Q: The target is a cold-shock protein from Myxococcota, or possibly one domain of it: MSNKFTGTVRHNDLEGGFLELVTDSGDVYRLSGAKPKVGQRVRVTGRVERGGFGIHMSGPALEVESIETL

The starting binder is a nanobody, numbered sequentially along its chain: QVQLVESGGGLVQAGGSLRLSCAASGRNPSLDTTAWFRQAPGKEREFVAAVSTEDWELYADSVKGRFTISRDNAKNTVFLQMNSLKPEDTAVYYCAANDRGILTRNPDEYKYWGQGTQVTVSS

Computed backbone of the complex, before any changes:
Amino acid sequence: MSNKFTGTVRHNDLEGGFLELVTDSGDVYRLSGAKPKVGQRVRVTGRVERGGFGIHMSGPALEVESIETL
Amino acid sequence: QVQLVESGGGLVQAGGSLRLSCAASGRNPSLDTTAWFRQAPGKEREFVAAVSTEDWELYADSVKGRFTISRDNAKNTVFLQMNSLKPEDTAVYYCAANDRGILTRNPDEYKYWGQGTQVTVSS
């Protein structure tokens, strides 16, 4: 089930670096499938996956179906 | 009016490589997103990869790590480098584009389509 998420892209330095979406509500998702620029405000349509929650990950993954800059 | 022309298809053995090209032409083309889709006989068209003018990339899970999409801004050309090809990659590959800033797996969001190029991967 795909859902819409609006927020800002930030970089996380863990595990060699990856991008996160910090949503307007403050939730944090690891972005998968797309590499937007840090600091861009975006709307993402995607599927949330449970990915190693509570291990070496900062939160659930968001597999991008669509992404656009706001 | 934008025209997309694919090239680089052909016959290759499993494990081999091909590089597809998608050239955009037309009066004042203003394309923000370009994608590759493919369709095998008897199957639905499926998303392969997409790239934006900001070099954002999106890949189908089935091709991650094997295919690379890229752009040459100077030539209005998008490439699909296909490595480690498998027989299940056999399909007609279509280039698609839109003039919106949305990078998406959804084919309905792409306004312009090429005619396709055949890729055949033999065992």

Where is the site?

A: It covers the target's loop from G33 to K37 and its strand residues Q40 and E63 to T69. The starting nanobody has no reliable modelled position. Every structure and outcome here is a prediction, with no experiment behind it.

Q: What comes of changing the binder's CDR3, G to R at position 101 and R to I at position 105?

A: The variant is a better predicted binder and becomes the current lead. R101 packs against target T69 and I105 against target E65, each also forming a backbone-to-backbone hydrogen bond. This suggests CDR3 pairs with the target's strand, a geometry that isoleucine generally suits, though neither change is tested alone.

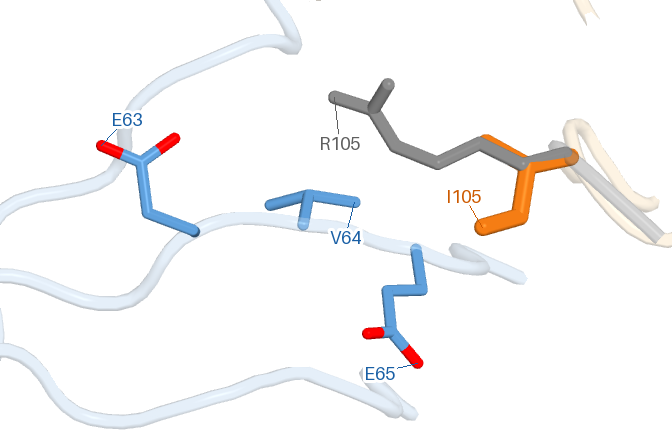
R to I at position 105 beside target E63, V64 and E65, with the old side chain gray, the new orange and the target blue. Only one of the repeated predictions is pictured each time, with dashes for its possible hydrogen bonds; the text counts only contacts that most of the models share.

Q: Y to G at position 59, in CDR2, with I to A at position 105?

A: This is a poorer predicted binder, with no dependable pose. Y59 only grazes target G33, whereas I105 packs on target E65. Losing that packing may matter, as may glycine's flexibility.

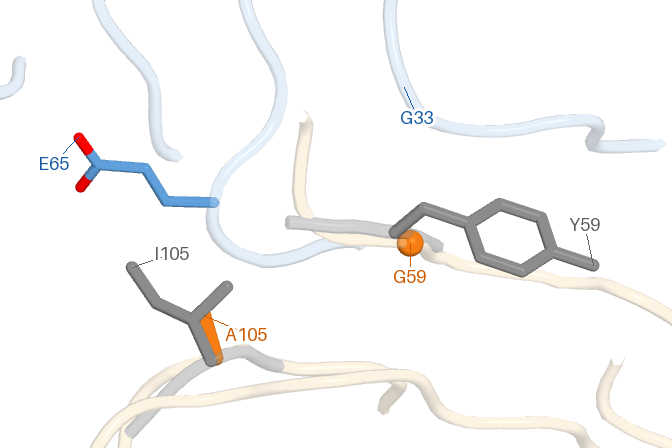
I to A at position 105 and Y to G at position 59, with target G33 and E65.

Q: E to T at position 57 and L to T at position 58?

A: The pair is expected to hurt, and placement becomes uncertain. E57 only skims the target's loop, but L58 packs against target G33, A34 and V64. Threonine may be too small and polar for that patch.

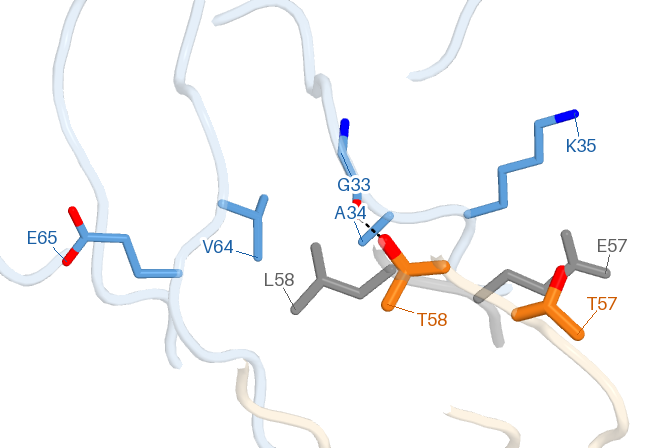
L to T at position 58 and E to T at position 57, with target G33 to K35, V64 and E65.

Q: R to D at position 101 and L to R at position 103?

A: The result is a far poorer predicted binder, without a clear pose. In the lead, these residues pack on and share backbone hydrogen bonds with target T69 and I67, respectively. Replacing a leucine-isoleucine contact with a charged group is a plausible cause, though aspartate may contribute.

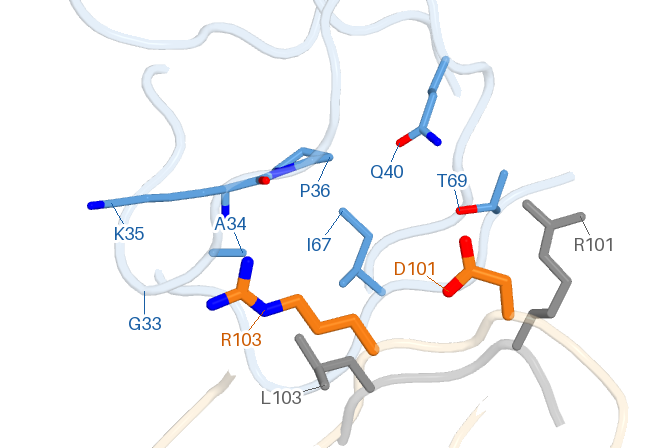
L to R at position 103 and R to D at position 101, with target residues including I67 and T69.

Q: E to S at position 57 and R to Q at position 101?

A: Predicted binding is about the same, so the lead stays. S57 gains a backbone hydrogen bond with target K35, while Q101 loses the one with target T69 and makes only faint contact. The two may offset each other.

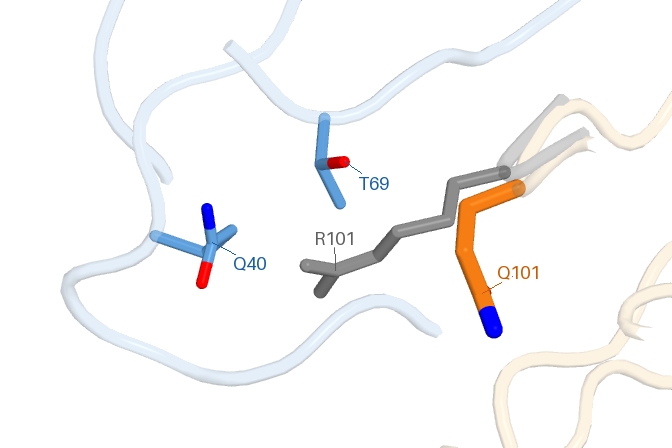
R to Q at position 101, with target Q40 and T69.

Q: R to L at position 101 and Y to W at position 110?

A: Little difference is expected, and neither is kept. L101 packs on target T69 without the backbone bond, and CDR3 position 110 makes no lasting contact either way. Binder E54 gains a salt bridge to target K37 and binder W56 packs on target E68, but binder T104 loses hydrogen bonds to target E65 and S66.

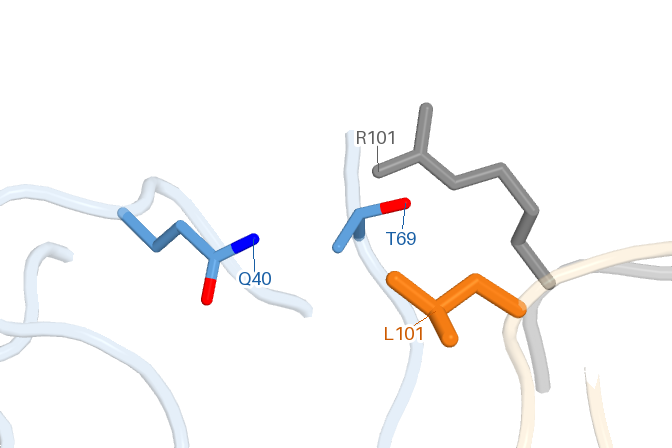
R to L at position 101, with target Q40 and T69.

Q: L to M at position 58, together with R to L at position 101?

A: This far better predicted binder becomes the current lead. M58 keeps the packing on target A34 and V64 and trades G33 for E65, while L101 only brushes the strand. Binder W56 gains packing on target K37 and E68, and binder Y59 a backbone bond with target G33. CDR2 may sit more snugly, but neither change can be credited alone.

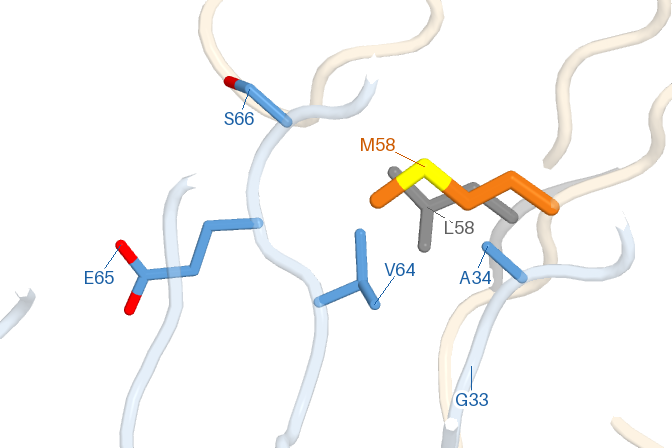
L to M at position 58, with target G33, A34 and V64 to S66.

Q: E to D at position 54 and E to W at position 57?

A: The prediction hardly moves, so both are dropped. Position 54 loses its faint contact with target K37 and Q40. W57 keeps the backbone bond with target K35 and adds packing there and on A34, but binder W56 loses a hydrogen bond to target Q40. Backbone bonding may explain why such different side chains fit at 57.

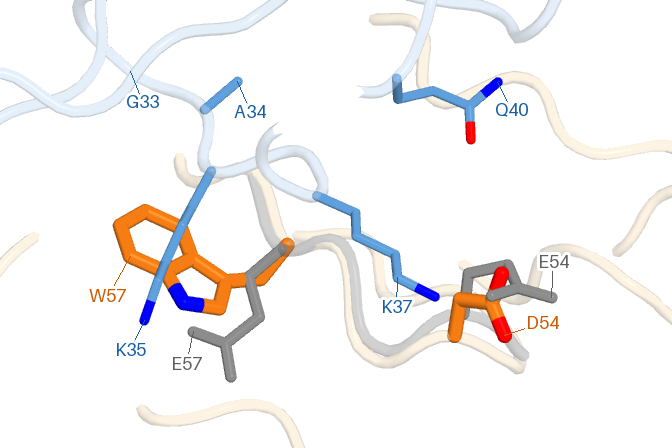
E to W at position 57 and E to D at position 54, with target G33 to K35, K37 and Q40.

Q: D to K at position 32, E to L at position 54, W to V at position 56 and I to V at position 102?

A: Together they are expected to help, and all four enter the current lead. L54 now packs on target T69, and binder L101 gains packing and a backbone bond there. V102 still packs on target E68, and K32, in CDR1, makes no stable contact. V56 keeps only target P36 from tryptophan's broad footprint, and binder T104 loses its bond to target S66. Less bulk may let the loops settle around T69.

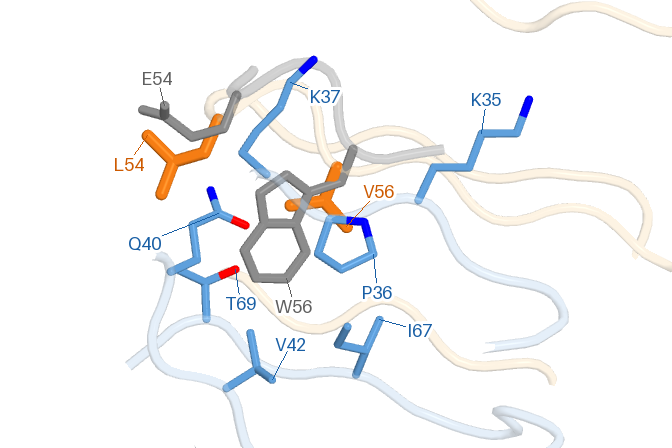
W to V at position 56 and E to L at position 54, with target residues including P36, Q40 and T69.

Q: V to I at position 56, V to T at position 102, L to E at position 103 and I to L at position 105?

A: These are expected to hurt badly, and no convincing pose remains. The original residues pack on target P36, E68, I67 and E65, respectively. Glutamate against nonpolar I67 is the harshest substitution, but the others may share the blame.

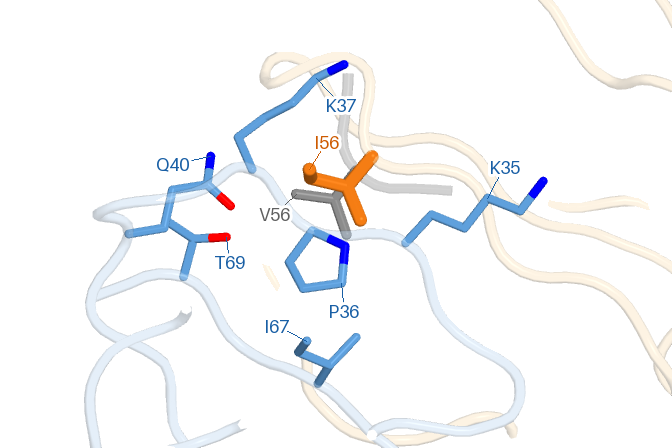
V to I at position 56, with the variant laid onto the earlier pose near target residues including P36 and I67.

Q: M to L at position 58 and K to A at position 111?

A: Predicted binding is similar, and the lead stands. L58 packs on target A34 and V64, swapping E65 for G33, while CDR3 position 111 has no persistent contact. Binder V56 and Y59 gain packing on target I67 and K35, respectively. Methionine appears dispensable here.

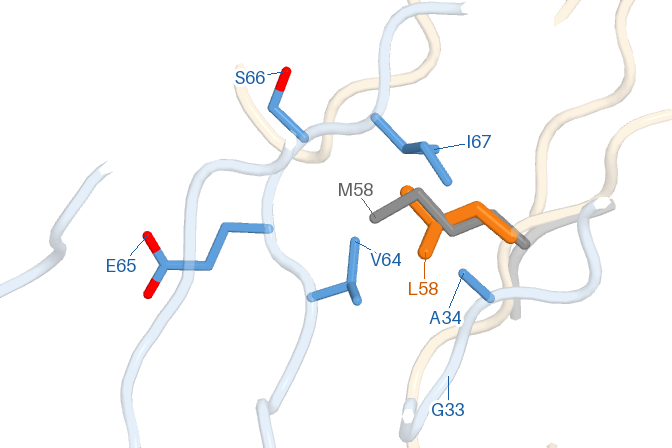
M to L at position 58, with target G33, A34 and V64 to I67.

Q: E to D at position 57, M to K at position 58, L to M at position 103 and I to R at position 105?

A: This is a much poorer predicted binder that cannot be placed reliably. In the lead, 57, 103 and 105 make backbone bonds with target K35, I67 and E65. Lysine at 58 would bring charge to nonpolar target A34 and V64, and arginine at 105 evidently offers no rescue despite acidic E65. The effects cannot be separated.

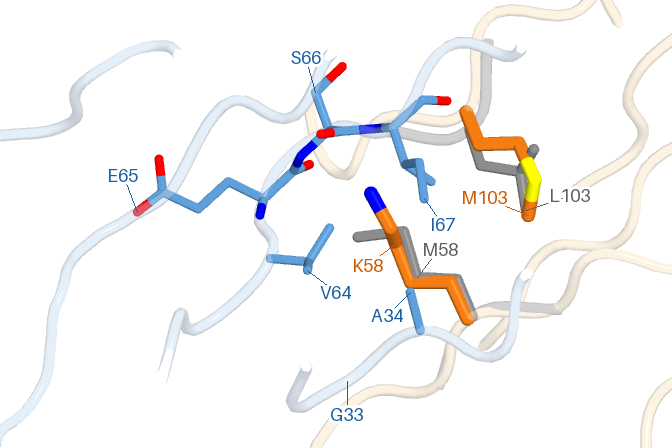
M to K at position 58 and L to M at position 103, laid onto the earlier pose beside target residues including A34, V64 and I67.

Q: T to M at position 34 and M to L at position 58?

A: No real change is predicted, and neither is adopted. Binder position 34, in CDR1, makes no steady contact. L58 again covers target G33, A34 and V64, with the same gains at binder V56 and Y59.

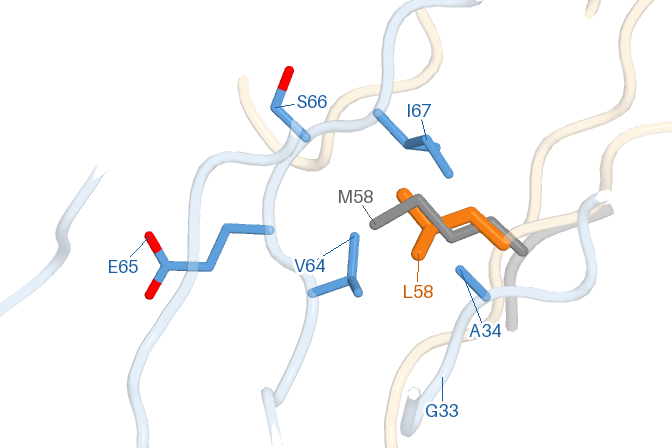
M to L at position 58, with target G33, A34 and V64 to I67.

Q: N to T at position 28 and L to I at position 31?

A: The expected effect is neutral, leaving the lead in place. Neither CDR1 position holds a contact before or after, although binder L101 loses its packing on target T69.

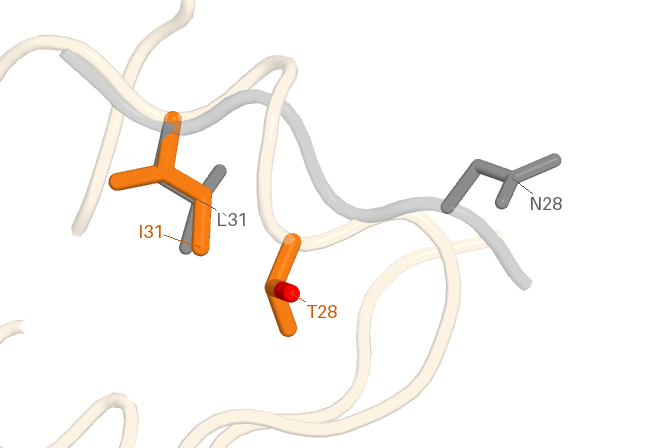
N to T at position 28 and L to I at position 31, with the old binder laid onto the new pose and no target residue close enough to draw.

Q: L to D at position 54, V to H at position 102, L to H at position 103 and T to Q at position 104?

A: The set is expected to hurt greatly, leaving the pose unresolved. The original residues pack on target T69, E68, I67 and S66, and 103 and 104 also hydrogen-bond to the strand's backbone. Replacing three nonpolar side chains with polar ones probably disrupts that fit.

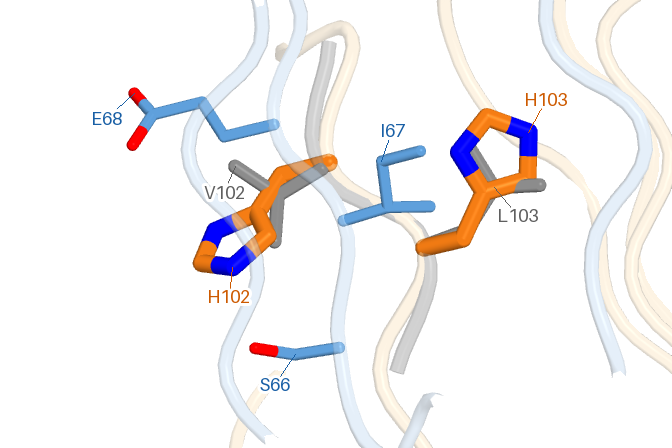
L to H at position 103 and V to H at position 102, with target S66, I67 and E68.

Q: L to V at position 54 and Y to R at position 59?

A: Predicted binding stays level, and the lead is retained. V54 still packs on target T69 and adds a backbone hydrogen bond to target Q40, while binder V56 and M58 gain packing on target I67. R59 keeps the backbone bond with target G33 but brings positive charge near target K35, perhaps cancelling those gains.

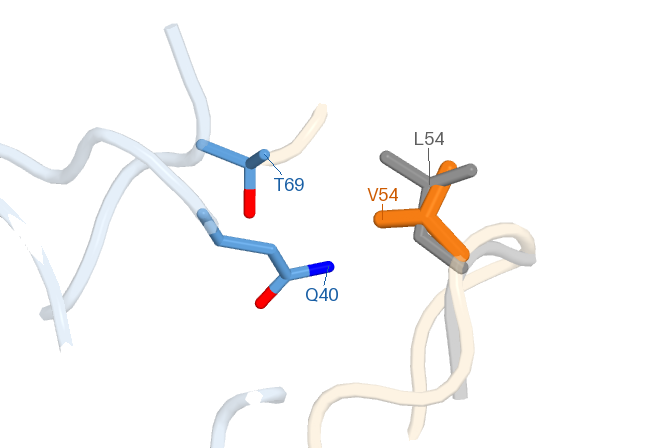
L to V at position 54, with target Q40 and T69.

Q: Which design is best overall?

A: The one that introduces K32, L54, V56 and V102, on top of M58, L101 and I105. It is a far better predicted binder than the start, with a confidently modelled interface: QVQLVESGGGLVQAGGSLRLSCAASGRNPSLKTTAWFRQAPGKEREFVAAVSTLDVEMYADSVKGRFTISRDNAKNTVFLQMNSLKPEDTAVYYCAANDRLVLTINPDEYKYWGQGTQVTVSS

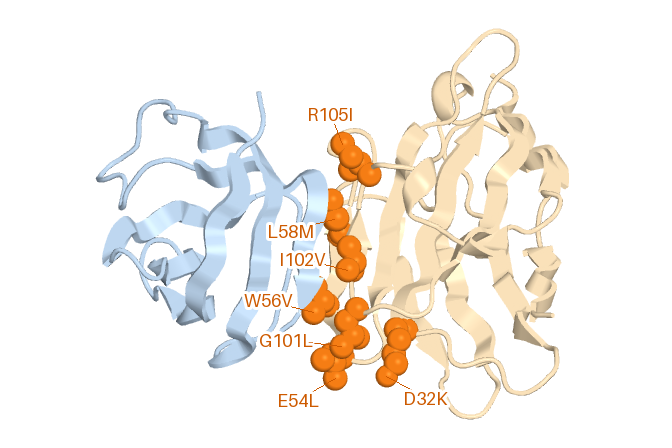
The whole final complex, target pale blue and binder pale orange, with side chains that differ from the start as orange spheres.

Q: What does this target want from a binder?

A: The predictions favor a CDR3 that runs along the target's strand. Binder L101, L103 and I105 supply nonpolar packing and backbone bonds to target T69, I67 and E65. Between them, compact V102 packs on target E68 and T104 hydrogen-bonds to the E65 backbone, while binder R100 forms a salt bridge with E68.

In CDR2, they favor leucine or valine at 54 against target T69, valine at 56 against target P36, and methionine or leucine at 58 against target A34 and V64. Positions 57 and 59 bond through their backbones and accept more variety, and the CDR1 changes tried appear to matter little.

The predictions argue against charged or polar side chains at 58 and 103, and against giving up isoleucine at 105, although each of those changes comes bundled with others.